Biochemist: A phenylalanine sits in a loop between two strands of our target, a Kelch repeat protein from Trichostrongylus colubriformis. We start from a 94-residue minibinder modelled against it.

The target sequence, possibly a single domain, is MRFDDSNTSFHMKMDSILPYDVEGQCCALHNGYIYIIGGYDGISVTDTIVRYSISDKSSEVLPTRLSTARENHVCEVIFDRYVVVMAGWDGRQALDSVEIFKIIEESPYLIPTGIELSLCQSRNRPASVSIDL

The starting binder is GPSFEELEKIFYRFFKAAGVSDEYMEQLARALEQGESEEEKLLVLVVFARFLARSAASSSSSSSSSGGSFVFPAFARFSERDRDILLELLSRFQ

Computed backbone of the complex, before any changes:
């Protein structure tokens, strides 16, 4: 968890706040909310998205779901308006797909954009660019 | 700043120079058409470029001394202006 400040009590509180136990999820922070996306719940890889309010210390399972259940994927907020979810594992195979959601201020909070994008795998000439992040 | 058309041309040159296959370029073109705004289309370009950069970095055998840097040999063929534009967009993924 990226909020882990080495405080064991804090780590336990995050785990107990989620509506289910999960690992391999990704988290995206936007405007005081954490979107906890996918993961493995001890039984299966999930397509569930949870919206956690930092100020209220409460969570809500969103009506919006991933189109493909995934764990060990990556997610980011881009342009302060989009949650981008990419790659990971669906329980059977590695994924090269991307799911893009627009963040809105009212339920369901994340709207799929419908954009279908596959991640490029350059086989013969990998690109190299120096970019300081 | 540059127009979206100009940005699109810069990204396309970058992808071709990086050796992205025609198949993936066609998939990218279809994804761009699905974007309903220039912002969504720019998002597609940035996501595609960032993942390509991450894939290149993971295949490198040498660890970067700057940590988190990606090295694109195709960048040497770009003007300073175009490199600065690409770096700005790729570094602002939040």
């Amino acid at each position: 968890m990226r909020f882990d400040d080495s405080n064991t009590s804090f780590h336990m509180k995050m785990d107990s706040i989620l509506p289910y136990d999960v690992e391999g999820q990704c988290c995206a922070l936007h405007n005081g909310y954490i979107y906890i996306i996918g993961g493995y719940d001890g039984i299966s890889v999930t397509d569930t998205i949870v919206r956690y309010s930092i100020s209220d210390k409460s969570s809500e399972v969103l009506p919006t779901r991933l189109s493909t259940a995934r764990e060990n994927h990556v997610c980011e907020v881009i342009f302060d308006r989009y949650v981008v979810v990419m790659a990971g594992w669906d329980g059977r195979q590695a994924l090269d797909s991307v799911e893009i959601f627009k963040i809105i201020e009212e339920s369901p909070y994340l709207i799929p954009t419908g954009i279908e994008l596959s991640l490029c795998q350059s086989r013969n000439r990998p690109a190299s660019v120096s970019i300081d992040l | 700043g540059p127009s979206f058309e100009e940005l699109e041309k810069i990204f396309y040159r970058f992808f071709k120079a990086a050796g992205v296959s025609d198949e993936y370029m066609e998939q990218l073109a279809r994804a761009l058409e699905q974007g309903e705004s220039e912002e969504e289309k720019l998002l597609v370009l940035v996501v595609f470029a960032r993942f390509l950069a991450r894939s290149a970095a993971s295949s490198s055998s040498s660890s970067s001394s700057s940590g988190g840097s990606f090295v694109f040999p195709a960048f040497a063929r770009f003007s300073e202006r175009d490199r600065d534009i690409l770096l700005e967009l790729l570094s602002r993924f939040q």

Structural biologist: That is the target's Phe79, which meets the binder's third helix. Every structure and outcome here is a computed prediction, plausible but unverified by measurement.

Biochemist: I'll name changes in the binder and the target residues they touch, comparing each mutant with the parent, the best design so far. Loop residue Val20 touches Cys120, and Arg50 in helix 3 forms a salt bridge with Glu76. Is Val20Phe/Arg50Ala predicted to bind better?

Structural biologist: No, worse. The binder shifts, Phe20 meets Gln121, and Ala50 holds nothing. Losing the charge pair is a plausible cost.

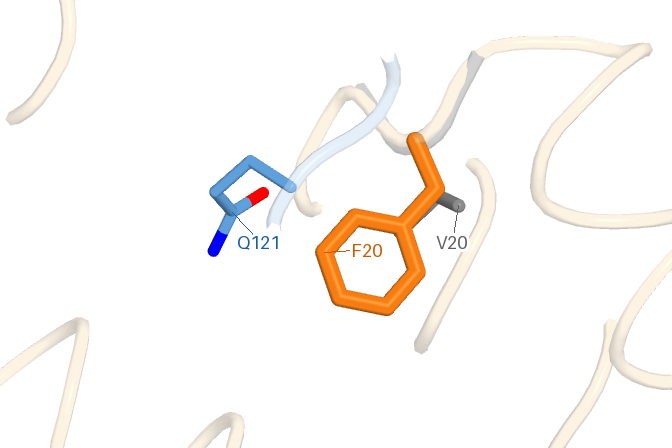
Val20Phe near target Gln121, with the old binder overlaid on the new pose, the old side chain gray, the new orange and target residues blue. Each close-up shows one of several predicted models, with close polar atoms joined by dashes; some don't hold up in repeat predictions, and the text doesn't count them.

Biochemist: Phe51 in helix 3 touches Leu119. In the following loop, Ser69 grazes Ser130 and Ile131, and Val71 meets Ser128 and Ser130. Does Phe51Val/Ser69Val/Val71Leu tighten or loosen predicted binding?

Structural biologist: Seemingly neither. Val51 keeps Leu119, Val69 has no steady partner, and Leu71 moves to Val129. That leucine contact apparently needs no aromatic ring.

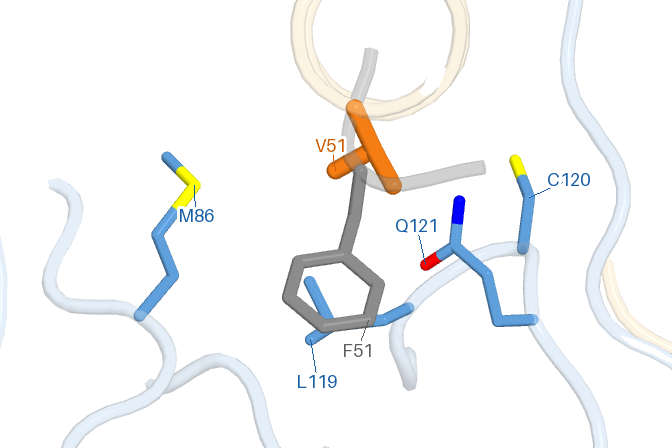
Phe51Val beside target Met86 and Leu119.

Biochemist: Suppose we introduce Phe51Leu/Phe93Ser. Phe51 touches Leu119, and Phe93 in helix 4 rests against Ile78 and Leu133. What happens to binding?

Structural biologist: It would likely improve, making this the new parent. The binder resettles, and Leu51 reaches Met86 and Val98 as well as Leu119, while Ser93 has no steady contact. Leucine may fit that hydrophobic patch better, though either change could be responsible.

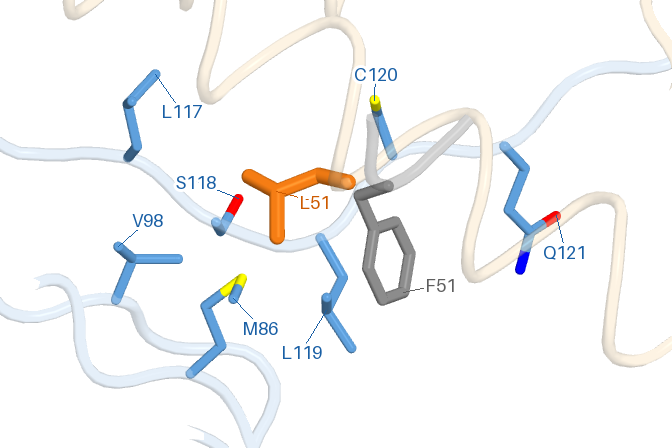
Phe51Leu among target Met86, Val98 and Leu119.

Biochemist: Ala31 in helix 2 touches Leu117, while Ile10 and Ala53 have no steady partners. Does Ile10Ala/Ala31Gly/Ala53Ile bind better in the model?

Structural biologist: No, worse. Gly31 only brushes Ile115 and Glu116, and the other two remain unpartnered. Glycine removes a packing methyl group and may destabilize the helix.

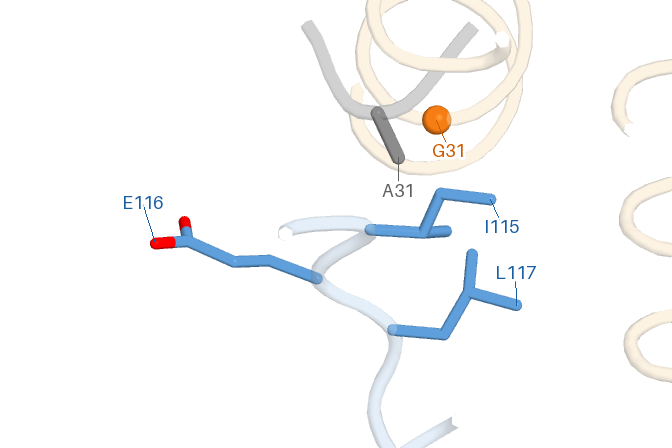
Ala31Gly near target Ile115, Glu116 and Leu117.

Biochemist: Loop residue Gly19 skims Arg123 and Asn124, and Glu40 in helix 3 lies against Tyr82. With Gly19Gln/Glu40Tyr, is predicted binding tightened or loosened?

Structural biologist: Loosened, by the look of it. Gln19 hydrogen-bonds to Asn124, but Tyr40 turns to Ile115. The binder's Gln34 loses that isoleucine and its hydrogen bond to the Glu116 backbone, so the ring may be crowding it out.

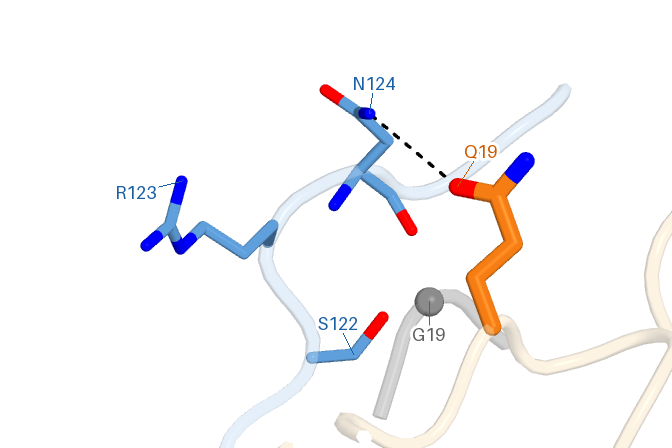
Gly19Gln near target Arg123 and Asn124.

Biochemist: Ala31 touches Leu117, and Phe48 in helix 3 touches Cys120. What would Ala31Lys/Phe48Met do?

Structural biologist: Binding would probably weaken. The binder moves, Lys31 pairing with Asp132 and touching Leu133, and Met48 meeting Val129. Its Gln34 and Glu40 lose contacts, which the new salt bridge apparently cannot repay.

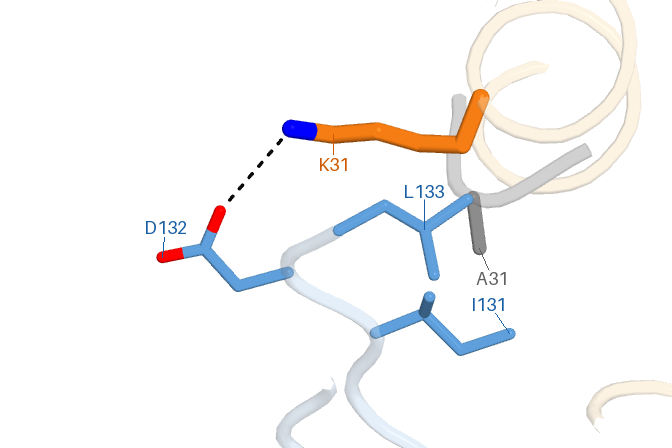
Ala31Lys near target Asp132 and Leu133, with the old binder overlaid on the new pose.

Biochemist: Ser59 in helix 3 and Leu89 in helix 4 lack steady partners, and Leu90 grazes Ile131. Is Ser59Arg/Leu89Val/Leu90Phe expected to bind better?

Structural biologist: Yes, better, and it becomes the parent. Arg59 stays free, Val89 brushes Phe79, and Phe90 meets Leu133. The binder's Ser93 now lies against Phe79 and makes a backbone-to-backbone hydrogen bond with it. Helix 4 seems better seated, though no single change can take the credit.

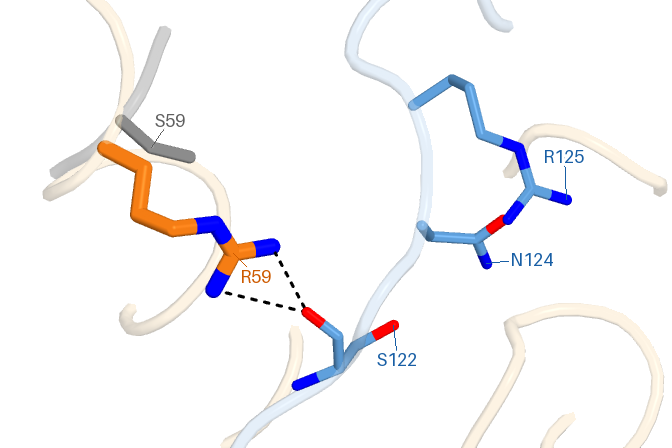
Ser59Arg with target Ser122, Asn124 and Arg125.

Biochemist: In helix 3, Leu42 touches Phe79 and Arg54 touches Met86, while loop residue Gly67 is free. Does Leu42Phe/Arg54Leu/Gly67Ile tighten or loosen the modelled binding?

Structural biologist: It appears to loosen it. Phe42 keeps Phe79, Leu54 moves to Leu119, and Ile67 finds nothing. The binder shifts and its Ser93 loses the backbone bond, perhaps because the larger ring crowds Phe79.

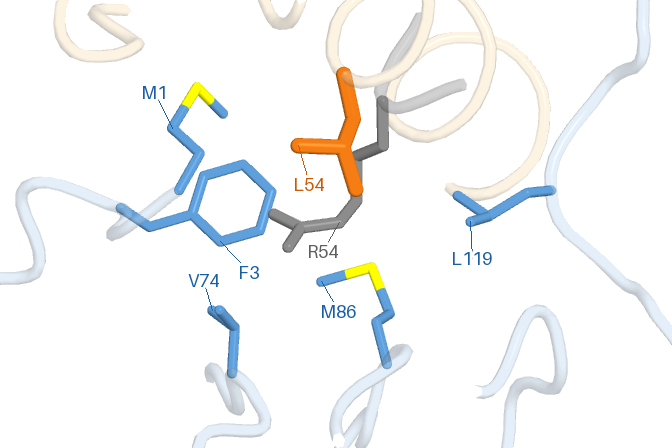
Arg54Leu near target Met86 and Leu119.

Biochemist: Suppose we make Phe72Tyr/Arg92Trp. Loop residue Phe72 touches Ile131, and Arg92 in helix 4 grazes Phe79.

Structural biologist: Binding would probably weaken. Tyr72 loses its partner, and Trp92 settles against Phe79 while the binder's Ser93 loses its hold there. Tryptophan may displace a more useful contact than it supplies.

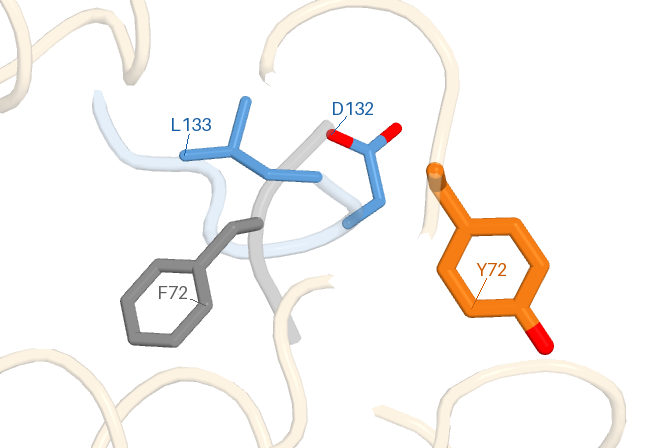
Phe72Tyr with target Asp132 and Leu133, the old binder overlaid on the new pose.

Biochemist: Gln34 in helix 2 touches Ile115 and Glu116, hydrogen-bonding to the latter's backbone. Arg50 touches Ile78 and pairs with Glu76. Is Gln34Tyr/Arg50Asn predicted to bind better?

Structural biologist: No, worse. Tyr34 touches only Gly114, and the short, neutral Asn50 reaches nothing steadily. The hydrogen bond and salt bridge go together, so either loss could explain it.

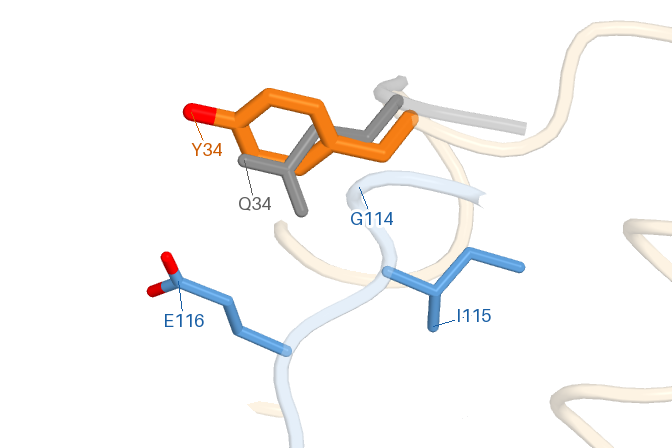
Gln34Tyr beside target Gly114, Ile115 and Glu116.

Biochemist: Ala17 in helix 1 is free. In helix 3, Leu43 touches Ile78, Phe79 and Tyr82, and Phe48 now just grazes Leu117. With Ala17Asn/Leu43Val/Phe48Leu, is predicted binding tighter or looser?

Structural biologist: Tighter, by the look of it, so this is the new parent. Asn17 stays free, Val43 keeps those partners and adds Ile100, and Leu48 sits against Leu117, as does the binder's Val44. The smaller side chains may together let helix 3 nestle closer.

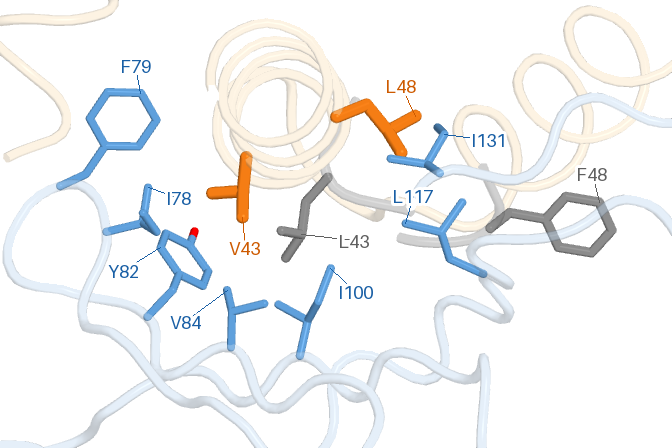
Leu43Val and Phe48Leu with target Ile78, Phe79, Tyr82, Ile100 and Leu117.

Biochemist: Neither Ala53 nor Phe72 has a steady partner in this parent. What would Ala53Ile/Phe72Glu do to binding?

Structural biologist: Probably very little, so the parent stays. Neither new residue engages the target, which may explain why such different chemistry is tolerated.

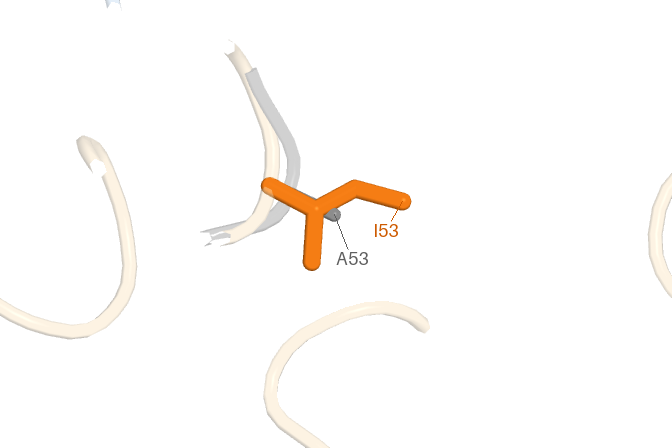
Ala53Ile, with no target residue close enough to draw.

Biochemist: Gln27 in helix 2 hydrogen-bonds to the Ser118 backbone, Ala31 skims Ile115 through Leu117, and Ser69 is free. Does Gln27Arg/Ala31Gly/Ser69Arg bind better in the model?

Structural biologist: No, far worse. The binder shifts, Arg27 merely brushes Ser118 and Cys120, Gly31 makes only glancing contacts, and Arg69 stays free. The lost hydrogen bond and a more flexible helix may both contribute.

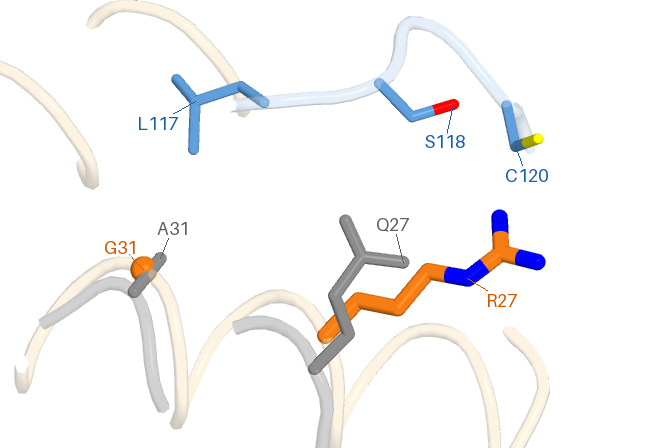
Gln27Arg and Ala31Gly near target Leu117, Ser118 and Cys120, with the old binder overlaid on the new pose.

Biochemist: Tyr24 in helix 2 bonds to the Ser118 backbone and touches Gln121. Leu48 touches Leu117, and Ser93 holds Phe79. Does Tyr24Asn/Leu48Asp/Ser93Val tighten or loosen predicted binding?

Structural biologist: It seems to loosen it greatly. Asn24 keeps only Gln121, Asp48 leaves Leu117 and grazes Gln121, and Val93 moves to Ile78. Backbone bonds vanish at both ends of the site, and the short, charged aspartate probably covers a leucine poorly.

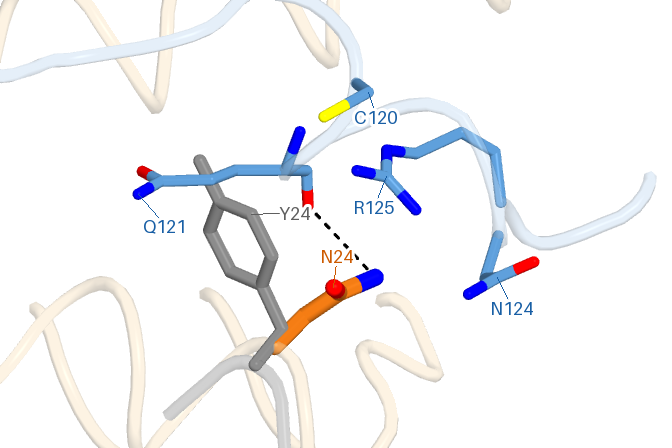
Tyr24Asn near target Cys120 and Gln121, with the old binder overlaid on the new pose.

Biochemist: Suppose we introduce Glu23Gln/Leu48Glu/Leu51Ala. Glu23 in helix 2 touches Gln121, Leu48 touches Leu117, and Leu51 now meets Ile131 and Leu133.

Structural biologist: Binding would probably change little, and the parent stays. Gln23 lets go and Ala51 only skims Leu119, but Glu48 lies along Leu117, Leu119 and Cys120, bonding to the cysteine's backbone. Glutamate's extra reach may offset the losses, which include the binder's hydrogen bonds to Ser118.

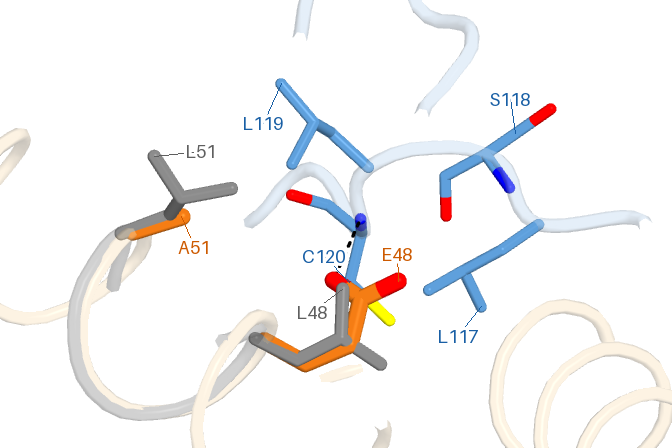
Leu48Glu and Leu51Ala with target Leu117, Leu119 and Cys120.

Biochemist: Glu26 in helix 2 is free, Leu42 touches Phe79, and Leu48 touches Leu117. Is Glu26Lys/Leu42Tyr/Leu48Gln expected to bind better?

Structural biologist: No, worse. Lys26 stays free, Tyr42 keeps Phe79, and Gln48 retains Leu117 while bonding to the Ser118 and Cys120 backbones. Those contacts don't readily explain the decline, although the binder shifts and its Leu51 loses Leu133.

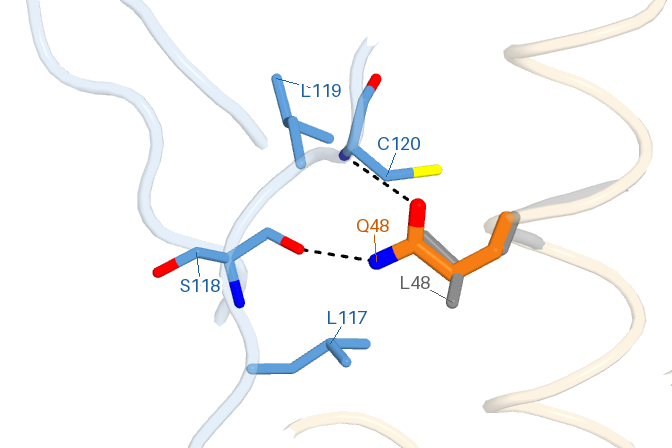
Leu48Gln beside target Leu117, Ser118 and Cys120.

Biochemist: Glu40 touches Tyr82 and Thr113, while Val20 and helix 3's Ser55 are free. With Val20Ala/Glu40Ile/Ser55Arg, is modelled binding tightened or loosened?

Structural biologist: Loosened, it seems. Ala20 grazes Val129, Arg55 bonds to the Ser130 backbone, and Ile40 adds Ile115. The binder's Gln34 loses its packing against Ile115 and Glu116, again suggesting competition for that spot.

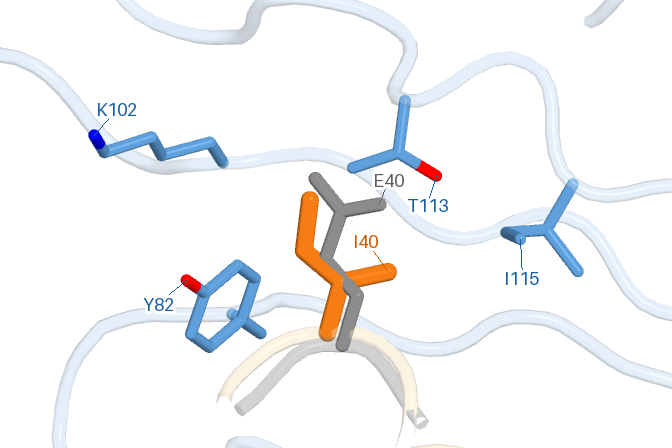
Glu40Ile among target Tyr82, Thr113 and Ile115.

Biochemist: What would Glu26Lys/Glu40Met/Leu48Met do? Glu26 is free, Glu40 touches Tyr82 and Thr113, and Leu48 touches Leu117.

Structural biologist: Binding would probably weaken sharply. Lys26 remains free and Met48 keeps Leu117, but Met40 holds only Thr113. The binder shifts, and its Tyr24 loses the Ser118 bond. Flexible methionines may locate helix 3 less precisely.

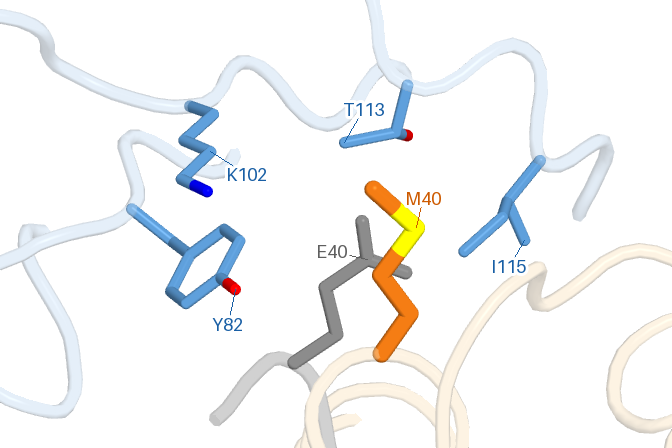
Glu40Met with target Tyr82, Thr113 and Ile115.

Biochemist: Again Glu26 is free and Glu40 touches Tyr82 and Thr113, while Gln27 bonds to the Ser118 backbone. Is Glu26Gln/Gln27Leu/Glu40Met predicted to bind better?

Structural biologist: No, far worse. Gln26 stays free, and Leu27, whose side chain cannot hydrogen-bond, only grazes Gln121. Met40 trades Tyr82 for Ile115, and the binder's Gln34 lets go. Helix 2 probably suffers from losing both glutamine anchors.

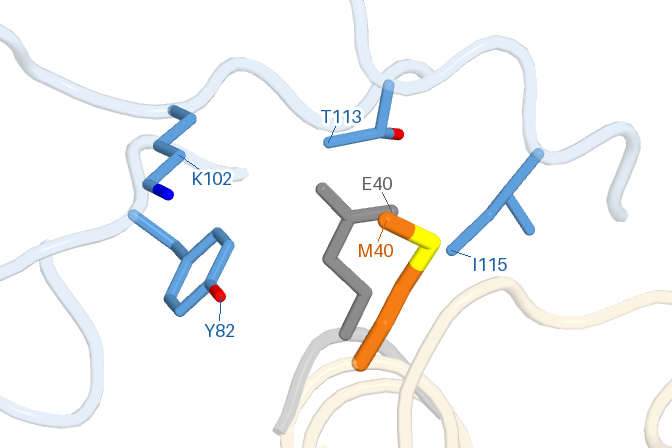
Glu40Met near target Thr113 and Ile115.

Biochemist: Which design comes out best overall?

Structural biologist: The one carrying Ala17Asn/Leu43Val/Phe48Leu/Phe51Leu/Ser59Arg/Leu89Val/Leu90Phe/Phe93Ser. It is predicted to bind far better than the starting binder, with a confidently modelled interface.

Its sequence is GPSFEELEKIFYRFFKNAGVSDEYMEQLARALEQGESEEEKLVVLVVLARLLARSAASRSSSSSSSGGSFVFPAFARFSERDRDILLEVFSRSQ

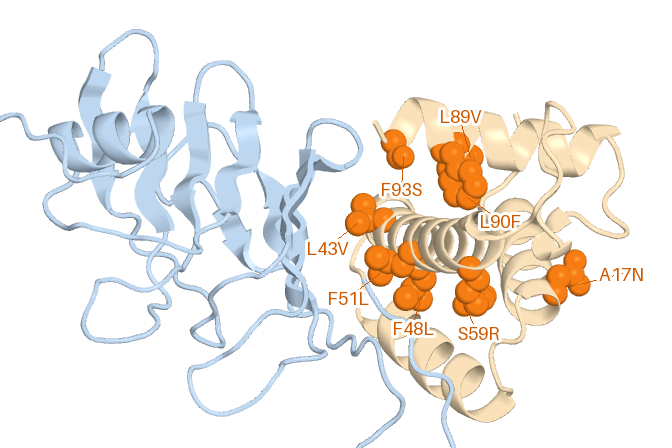
The final complex, with the target pale blue, the binder pale orange and side chains that differ from the start as orange spheres.

Biochemist: So what does this target want from a binder?

Structural biologist: The predictions favor modest aliphatic side chains along helix 3. The binder's Val43 and Val47 cover the target's patch of Ile78, Phe79, Tyr82, Val84 and Ile100. Val44 and Leu48 cover Leu117, and Leu51 and Leu52 meet Ile131. Glutamate at 48 is tolerated in one combination, unlike aspartate, glutamine or methionine in theirs.

Around that core, they favor polar anchors: the binder's Tyr24 and Gln27 on the target's Ser118 backbone, Gln34 on the Glu116 backbone, Ser93 on the Phe79 backbone, Glu39 paired with Arg81, and Arg50 with Glu76.

The changes come in groups, so individual blame is uncertain. Still, the predictions favor keeping the binder's Glu40 against the target's Tyr82, since every mutant with a more hydrophobic residue there fares worse. They also argue against glycine or lysine at binder position 31, aromatic rings at 42 or 92 beside the target's Phe79, and new contacts that cost an existing anchor.